# Shaping an antibody around a protein loop

A leucine sits between two glycines in a loop of PTS ascorbate transporter subunit IIB, offering a hydrophobic side chain amid accessible backbone. This protein was the target for an antibody Fv.

Target sequence: MKKVLIVCGNGLGSSFIVEMNVKKILAEINKEAEVAHTDLTSAKSETADLILSAKDIAEHLSSHSAKVVGLSNLLDNNKIKEILAENI

Starting design: VH: EVQLVQSGAEVKKPGESLKISCKGSGYSEGLLIIGWVRQMPGKGLEWMGIIYVEDSLIRYSPSFQGQVTISADKSITTAYLQWSSLKASDTAMYYCARDEPDRNINYWGQGTLVTVSS VL: DIVMTQTPLSSPVTLGQPASISCRSSQSLLSRSGRNRLSWLQQRPGQPPRLLIYDVSNRYSGVPDRFSGSGAGTDFTLKISRVEAEDVGVYYCMQSVHLPVTFGGGTKVEIK

Structure prediction before any mutation:
């Protein structure tokens, strides 16, 4: 099973919303993946097939073995759906 | 620049309904996630829940599940907090805050004081 | 739910002297990825809260360097090296590692 890793910061629970949204989109396109969220430091050593993050965070992950996609908006459902369909 | 403007102070009686609002402006595209925080008089902060306004994806604190309704109207970039039957113990300051998944929260509304008394 | 316990409840401080605020969580805040997602908020009188420190020790933009955070696991500390008049208010620790998001009970800092 492929793994999608969301790299995000602290908040009032928005990281859980992004994770929930990605899971919802996967279900809509009939795909299965493990979905988790983490911080930048941990992401550098964690294995994944796809990393979703903000663009500035993605710049620090360019050497990662996963496909790293930087987004201007981690809640852009159309772009996330496109990315998931292509990579999962 | 992100701004959150909350509806004005309310004075209500027990049993009455109430819907308060939090209107956002200046947001980044698709990043309008609003959290609700209660502060009872002289007390600390309590997380009530969070909503993604675009899709109305909601998570409630267990303490507030079934006690309030969080909702949104994406067409006017507004989140709502609603009671069907207010109690005196609902007297508090209610804050909304914009939560950004790649940043930390620092966009808070000015607060809405709700007073429920006989 | 993760219980966040702050001490002291009140910290009257002479202007220019240090203040230290403790926050203890009922469970480890060390995420699976190795980072503690603990934040500190400041609430000045009559104002909404504002972010001071995120991820234990990182100052938010515009926060003076007299504020510093430290800790790991279940024990965290906010320090103000030299308290100024504008630092009067209530300080809260906040965890967002597990839902529900929970806060400490607050520590009131005031000038004596």
């Amino acid at each position: 099973m492929k793994k999608v890793l969301i790299v995000c910061g602290n908040g009032l629970g928005s990281s859980f919303i992004v994770e929930m949204n990605v899971k919802k989109i996967l279900a809509e396109i009939n795909k299965e993946a493990e979905v988790a969220h983490t911080d930048l430091t941990s992401a550098k050593s964690e294995t994944a097939d796809l990393i979703l993050s903000a663009k500035d965070i993605a710049e620090h992950l360019s050497s990662h073995s996963a496909k790293v996609v930087g987004l201007s908006n981690l809640l852009d459902n159309n772009k996330i759906k496109e990315i998931l369909a292509e990579n999962i | 620049e992100v701004q959150l403007v909350q509806s004005g102070a309310e004075v209500k009686k027990p049993g009455e309904s109430l819907k308060i609002s939090c209107k956002g402006s200046g947001y980044s595209e698709g990043l309008l996630i609003i959290g609700w925080v209660r502060q009872m008089p002289g007390k600390g902060l309590e997380w009530m829940g969070i909503i993604y306004v675009e899709d109305s994806l909601i998570r409630y604190s267990p303490s507030f599940q079934g006690q309030v309704t969080i909702s949104a109207d994406k067409s006017i970039t507004t989140a709502y907090l609603q009671w069907s039957s207010l109690k005196a113990s609902d007297t508090a300051m209610y804050y909304c805050a914009r939560d950004e998944p790649d940043r930390n929260i620092n966009y808070w509304g000015q607060g809405t004081l709700v007073t429920v008394s006989s | 739910d993760i219980v966040m316990t702050q001490t002291p409840l009140s910290s009257p401080v002479t202007l220019g002297q240090p203040a230290s605020i403790s926050c203890r969580s009922s469970q480890s805040l060390l995420s699976r990825s190795g980072r503690n997602r603990l934040s500190w908020l400041q609430q000045r009188p009559g104002q909404p809260p504002r972010l001071l420190i995120y991820d234990v020790s990182n100052r938010y933009s515009g926060v003076p360097d007299r504020f510093s955070g430290s800790g790991a696991g279940t024990d965290f500390t906010l320090k103000i090296s030299r308290v100024e008049a504008e630092d009067v208010g209530v300080y809260y620790c906040m965890q967002s590692v597990h839902l529900p998001v929970t806060f400490g009970g607050g520590t009131k800092v005031e000038i004596k």

Every structure and every verdict on binding here was a prediction drawn from a modelled interface, not a measurement. Binder residues carry the prefix H: (heavy) or L: (light) and are numbered sequentially along each chain; unprefixed residues belong to the target. The starting design served as the first running best.

## 1. Y to D at position H:52

In CDR-H2, H:Y52 rested against I17 and L75. The mutant came out level in the prediction and was not kept. Aspartate retained I17 but lost L75, while small changes appeared around the light chain. The ring's contact with L75 was apparently dispensable.

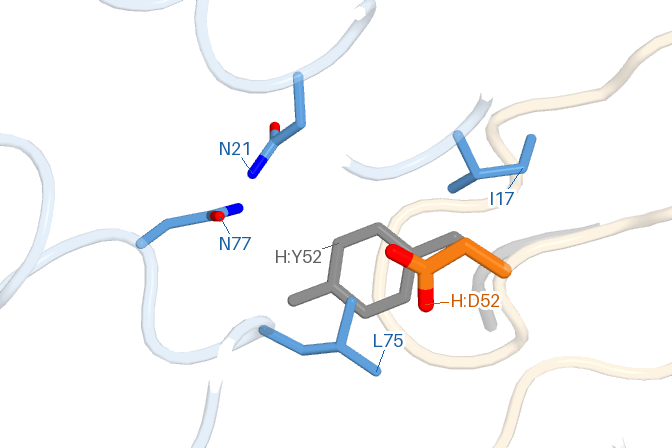
Y to D at position H:52, with the old side chain gray, the new one orange, and target residues I17, N21, L75 and N77 blue. Dashes in these pictures mark polar contacts in a single prediction; the description keeps to bonds found in a majority of the models.

## 2. V to Q at position L:101

L:V101, in CDR-L3, touched the loop leucine, L12. With glutamine, the modelled interface deteriorated, so valine stayed. No reliable pose emerged, but a longer, polar side chain probably made a poor neighbour for leucine.

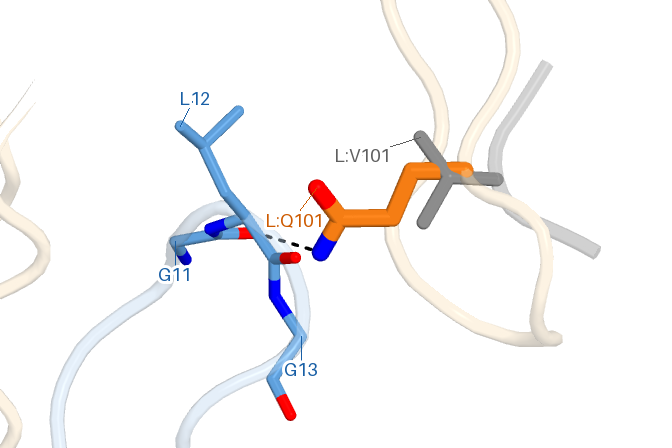
V to Q at position L:101, beside G11, L12 and G13.

## 3. L to N at position H:57

H:L57 of CDR-H2 lay against M20 and N21 on a target helix. This mutant fell behind in the prediction and was dropped. Its placement was too uncertain to assign contacts. Perhaps the short amide gave up hydrophobic contact without reaching a polar partner.

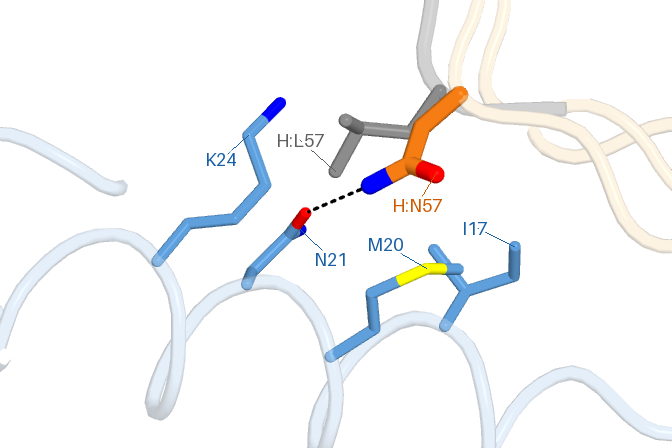
L to N at position H:57, with I17, M20, N21 and K24.

## 4. Y to S at position L:54 and M to W at position L:94

Framework residue L:Y54 had no consistent target contact, while L:M94 in CDR-L3 touched L12. The prediction hardly moved, and neither replacement was retained. L:S54 likewise found no partner, L:W94 hydrogen-bonded to the G11 backbone, and H:R103 gained a salt bridge with D56. These polar contacts may have offset the lost packing, though the replacements were not tested separately.

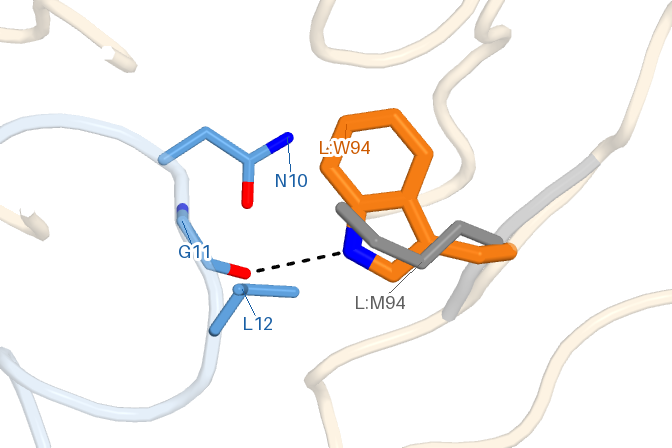
M to W at position L:94 near N10, G11 and L12, with the old binder superimposed on the new pose.

## 5. L to Q at position H:57

The leucine touching M20 and N21 now became glutamine. The modelled interface held steady, leaving the running best unchanged. H:Q57 leaned on I17 and hydrogen-bonded to N21, although neighbouring contacts with N77 and M20 disappeared. Glutamine's extra methylene plausibly provided reach that asparagine had lacked.

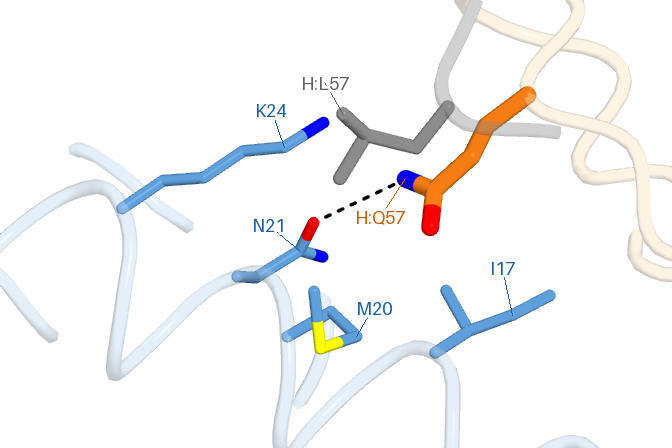
L to Q at position H:57, with I17, M20, N21 and K24.

## 6. L to Y at position H:31 and R to K at position L:32

H:L31 in CDR-H1 contacted L75, whereas L:R32 in CDR-L1 had no lasting partner. The double mutant came out ahead in the prediction and became the running best. H:Y31 covered both N73 and L75, L:K32 remained unengaged, and L:R35 gained a salt bridge with D39. The broader aromatic surface may have helped, but neither replacement could be credited alone.

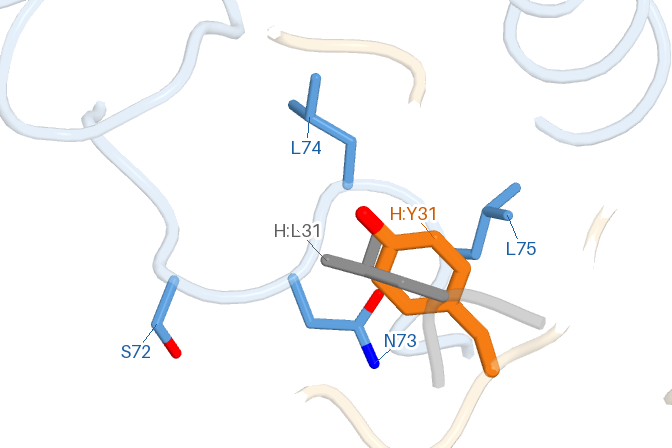
L to Y at position H:31, beside S72, N73, L74 and L75.

## 7. G to N at position H:35

H:G35 of CDR-H1 only grazed L12. Asparagine put the mutant far behind in the prediction, and glycine was retained. The complex had no dependable pose. A likely explanation was that the added side chain took space needed by L12.

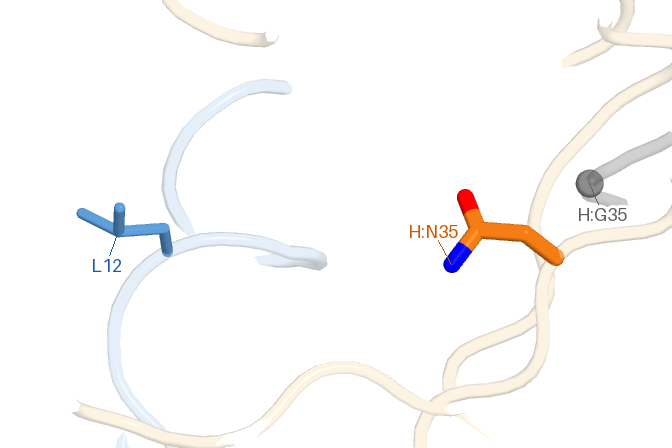
G to N at position H:35, next to L12.

## 8. A to M at position H:97

At the base of CDR-H3, H:A97 also made only marginal contact with L12. The modelled interface deteriorated sharply, and the mutant was discarded. Methionine did pack against L12, as did H:N106, but H:W47 lost its packing there. The bond from H:Y52 to the L75 backbone and the L:R35 salt bridge also vanished. Despite some new contacts, the bulk seemed to disturb how the loop was seated.

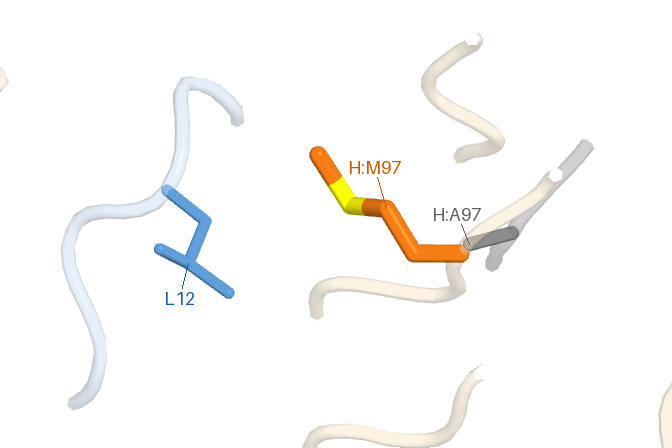
A to M at position H:97, next to L12.

## 9. R to Y at position L:35

In CDR-L1, L:R35 formed the salt bridge with D39 and touched T41. Tyrosine made little difference to the prediction and was not adopted. It hydrogen-bonded to H37, lay against T38 and bonded to S42 through its backbone. One set of contacts apparently substituted for another.

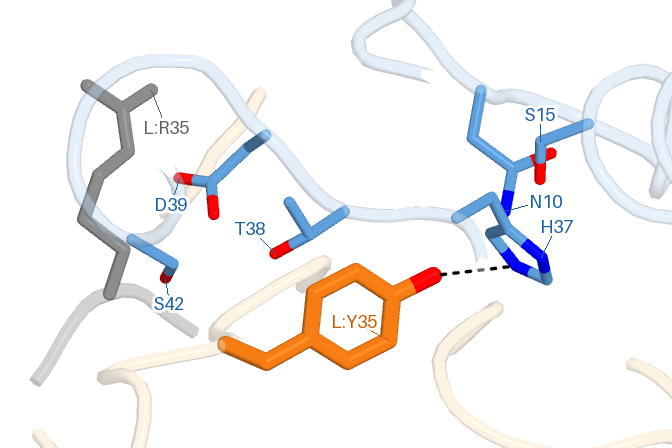
R to Y at position L:35 near H37, T38, D39 and S42, with the old binder superimposed on the new pose.

## 10. R to E at position L:35

This replacement reversed the charge of the arginine contacting D39 and T41. The mutant roughly tied in the prediction, so arginine stayed. L:E35 made a backbone hydrogen bond to S42, while L:S39 and L:D55 gained bonds to N10. Together with the tyrosine result, this suggested that the salt bridge was replaceable.

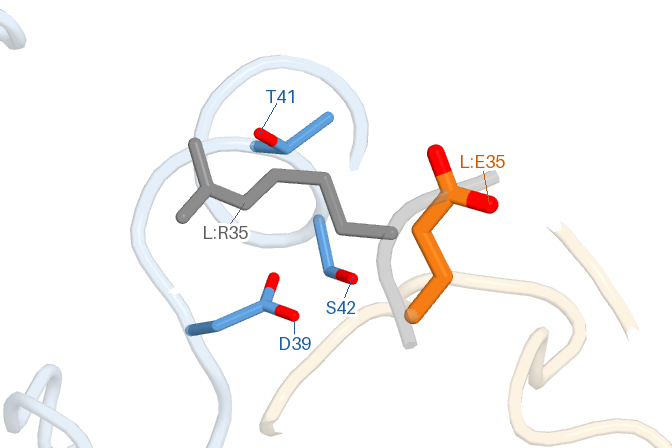
R to E at position L:35, with D39, T41 and S42.

## 11. D to K at position H:99

H:D99 in CDR-H3 nestled against the target loop, hydrogen-bonding to the backbone of G11, L12, G13 and S14 and to the S14 side chain. Lysine came out far behind in the prediction and was rejected. No trustworthy pose was found. Backbone NH groups at the start of a helix suit a carboxylate, and a long, positive side chain presumably could not fill that role.

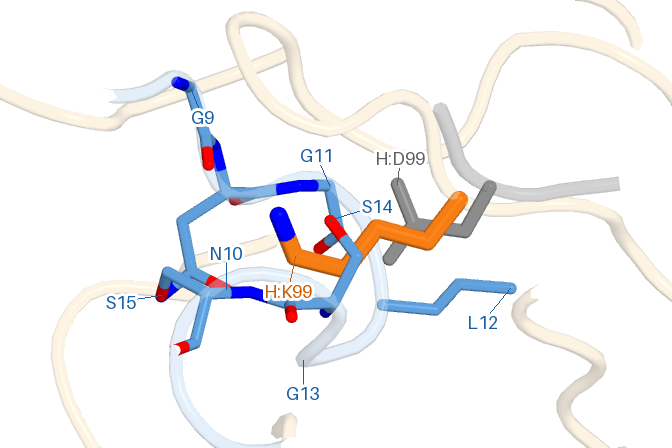
D to K at position H:99 beside G9 through S15, with the mutant superimposed on the earlier design's pose.

## 12. S to T at position L:33

In the running best, L:S33 of CDR-L1 hydrogen-bonded to S42. The modelled interface was about as good with threonine, which was not carried forward. L:T33 instead touched and hydrogen-bonded to T38, suggesting that a hydroxyl here could use either partner.

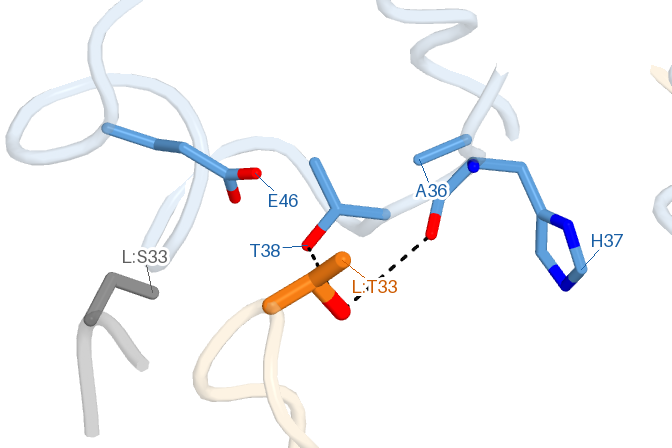
S to T at position L:33 near A36, H37, T38 and E46, with the old binder superimposed on the new pose.

## 13. R to Y at position L:37

L:R37, also in CDR-L1, hydrogen-bonded to the C8 backbone. The modelled interface improved, making this mutant the running best. Tyrosine preserved that bond, added one to the T38 backbone, and settled against G9, N10, H37 and D39. Its rigid ring probably fitted between the target's loop and neighbouring strand better than flexible arginine had.

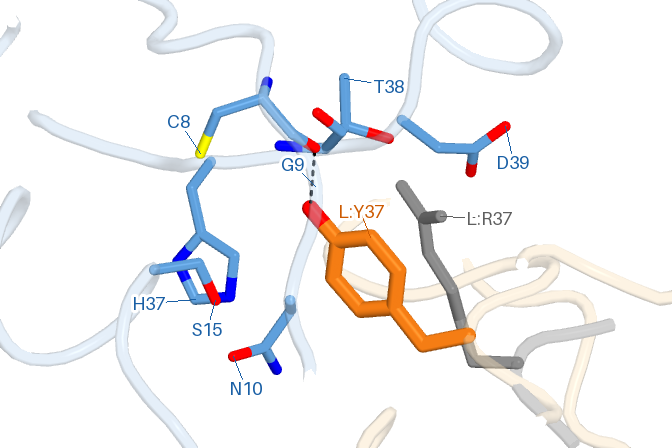
R to Y at position L:37, among C8, G9, N10, H37, T38 and D39.

## 14. S to F at position L:31

L:S31 in CDR-L1 had no persistent contact with the target. Phenylalanine moved the design ahead in the prediction and joined the running best. It made no steady contact either, but nearby L:G34, L:R35 and L:N36 gained hydrogen bonds to T38, D39 and S42, respectively. The effect may have been indirect, through the shape of CDR-L1.

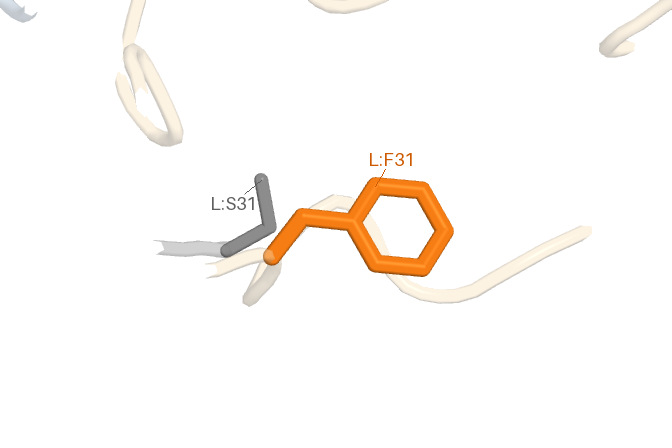
S to F at position L:31, with no target residue close enough to draw.

## 15. E to A at position H:29

H:E29 in CDR-H1 merely brushed S72. With alanine the modelled interface deteriorated greatly, so glutamate remained. H:A29 had no stable target contact. Farther away, H:D99 lost its bond to G11, and CDR-L1 lost bonds to H37 and T38. Local contacts did not explain so large an effect; glutamate may have supported the binder's own conformation.

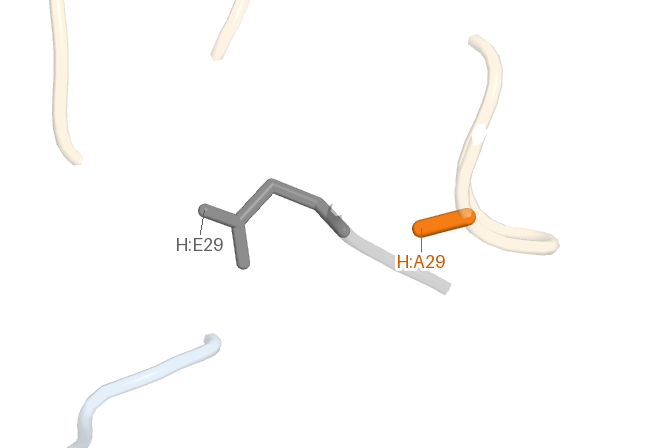
E to A at position H:29, with the old binder superimposed on the new pose and no target residue close enough to draw.

## What the predictions favored

The overall best was mutant 14, which carried H:Y31, L:F31, L:K32 and L:Y37. It came out far ahead of the starting design in the prediction, with a confidently modelled interface.

Final design: VH: EVQLVQSGAEVKKPGESLKISCKGSGYSEGYLIIGWVRQMPGKGLEWMGIIYVEDSLIRYSPSFQGQVTISADKSITTAYLQWSSLKASDTAMYYCARDEPDRNINYWGQGTLVTVSS VL: DIVMTQTPLSSPVTLGQPASISCRSSQSLLFKSGRNYLSWLQQRPGQPPRLLIYDVSNRYSGVPDRFSGSGAGTDFTLKISRVEAEDVGVYYCMQSVHLPVTFGGGTKVEIK

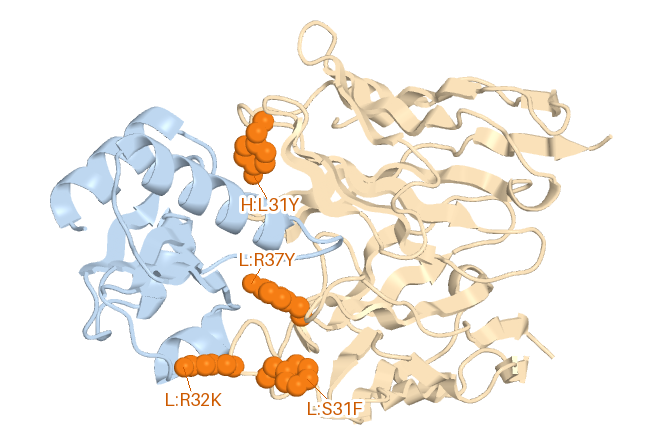
The final complex, with the target pale blue, the binder pale orange, and side chains differing from the start as orange spheres.

The predictions favored a roomy hydrophobic pocket for L12, lined by H:V37, H:W47, H:I50, H:W108, L:M94 and L:V101, with aspartate at H:99 holding the adjacent backbone. They preferred tiny residues at H:35 and H:97. Added bulk at those positions, glutamine at L:101 and lysine at H:99 were changes to avoid.

Around that core, the predictions favored tyrosine at L:37, phenylalanine at L:31, and H:Y31 together with L:K32. Position H:57 accepted leucine or glutamine but fared worse with asparagine, whereas H:52, L:33 and L:35 tolerated the replacements tried. Keeping glutamate at H:29 was also favored, a reminder that scant target contact did not make a residue expendable.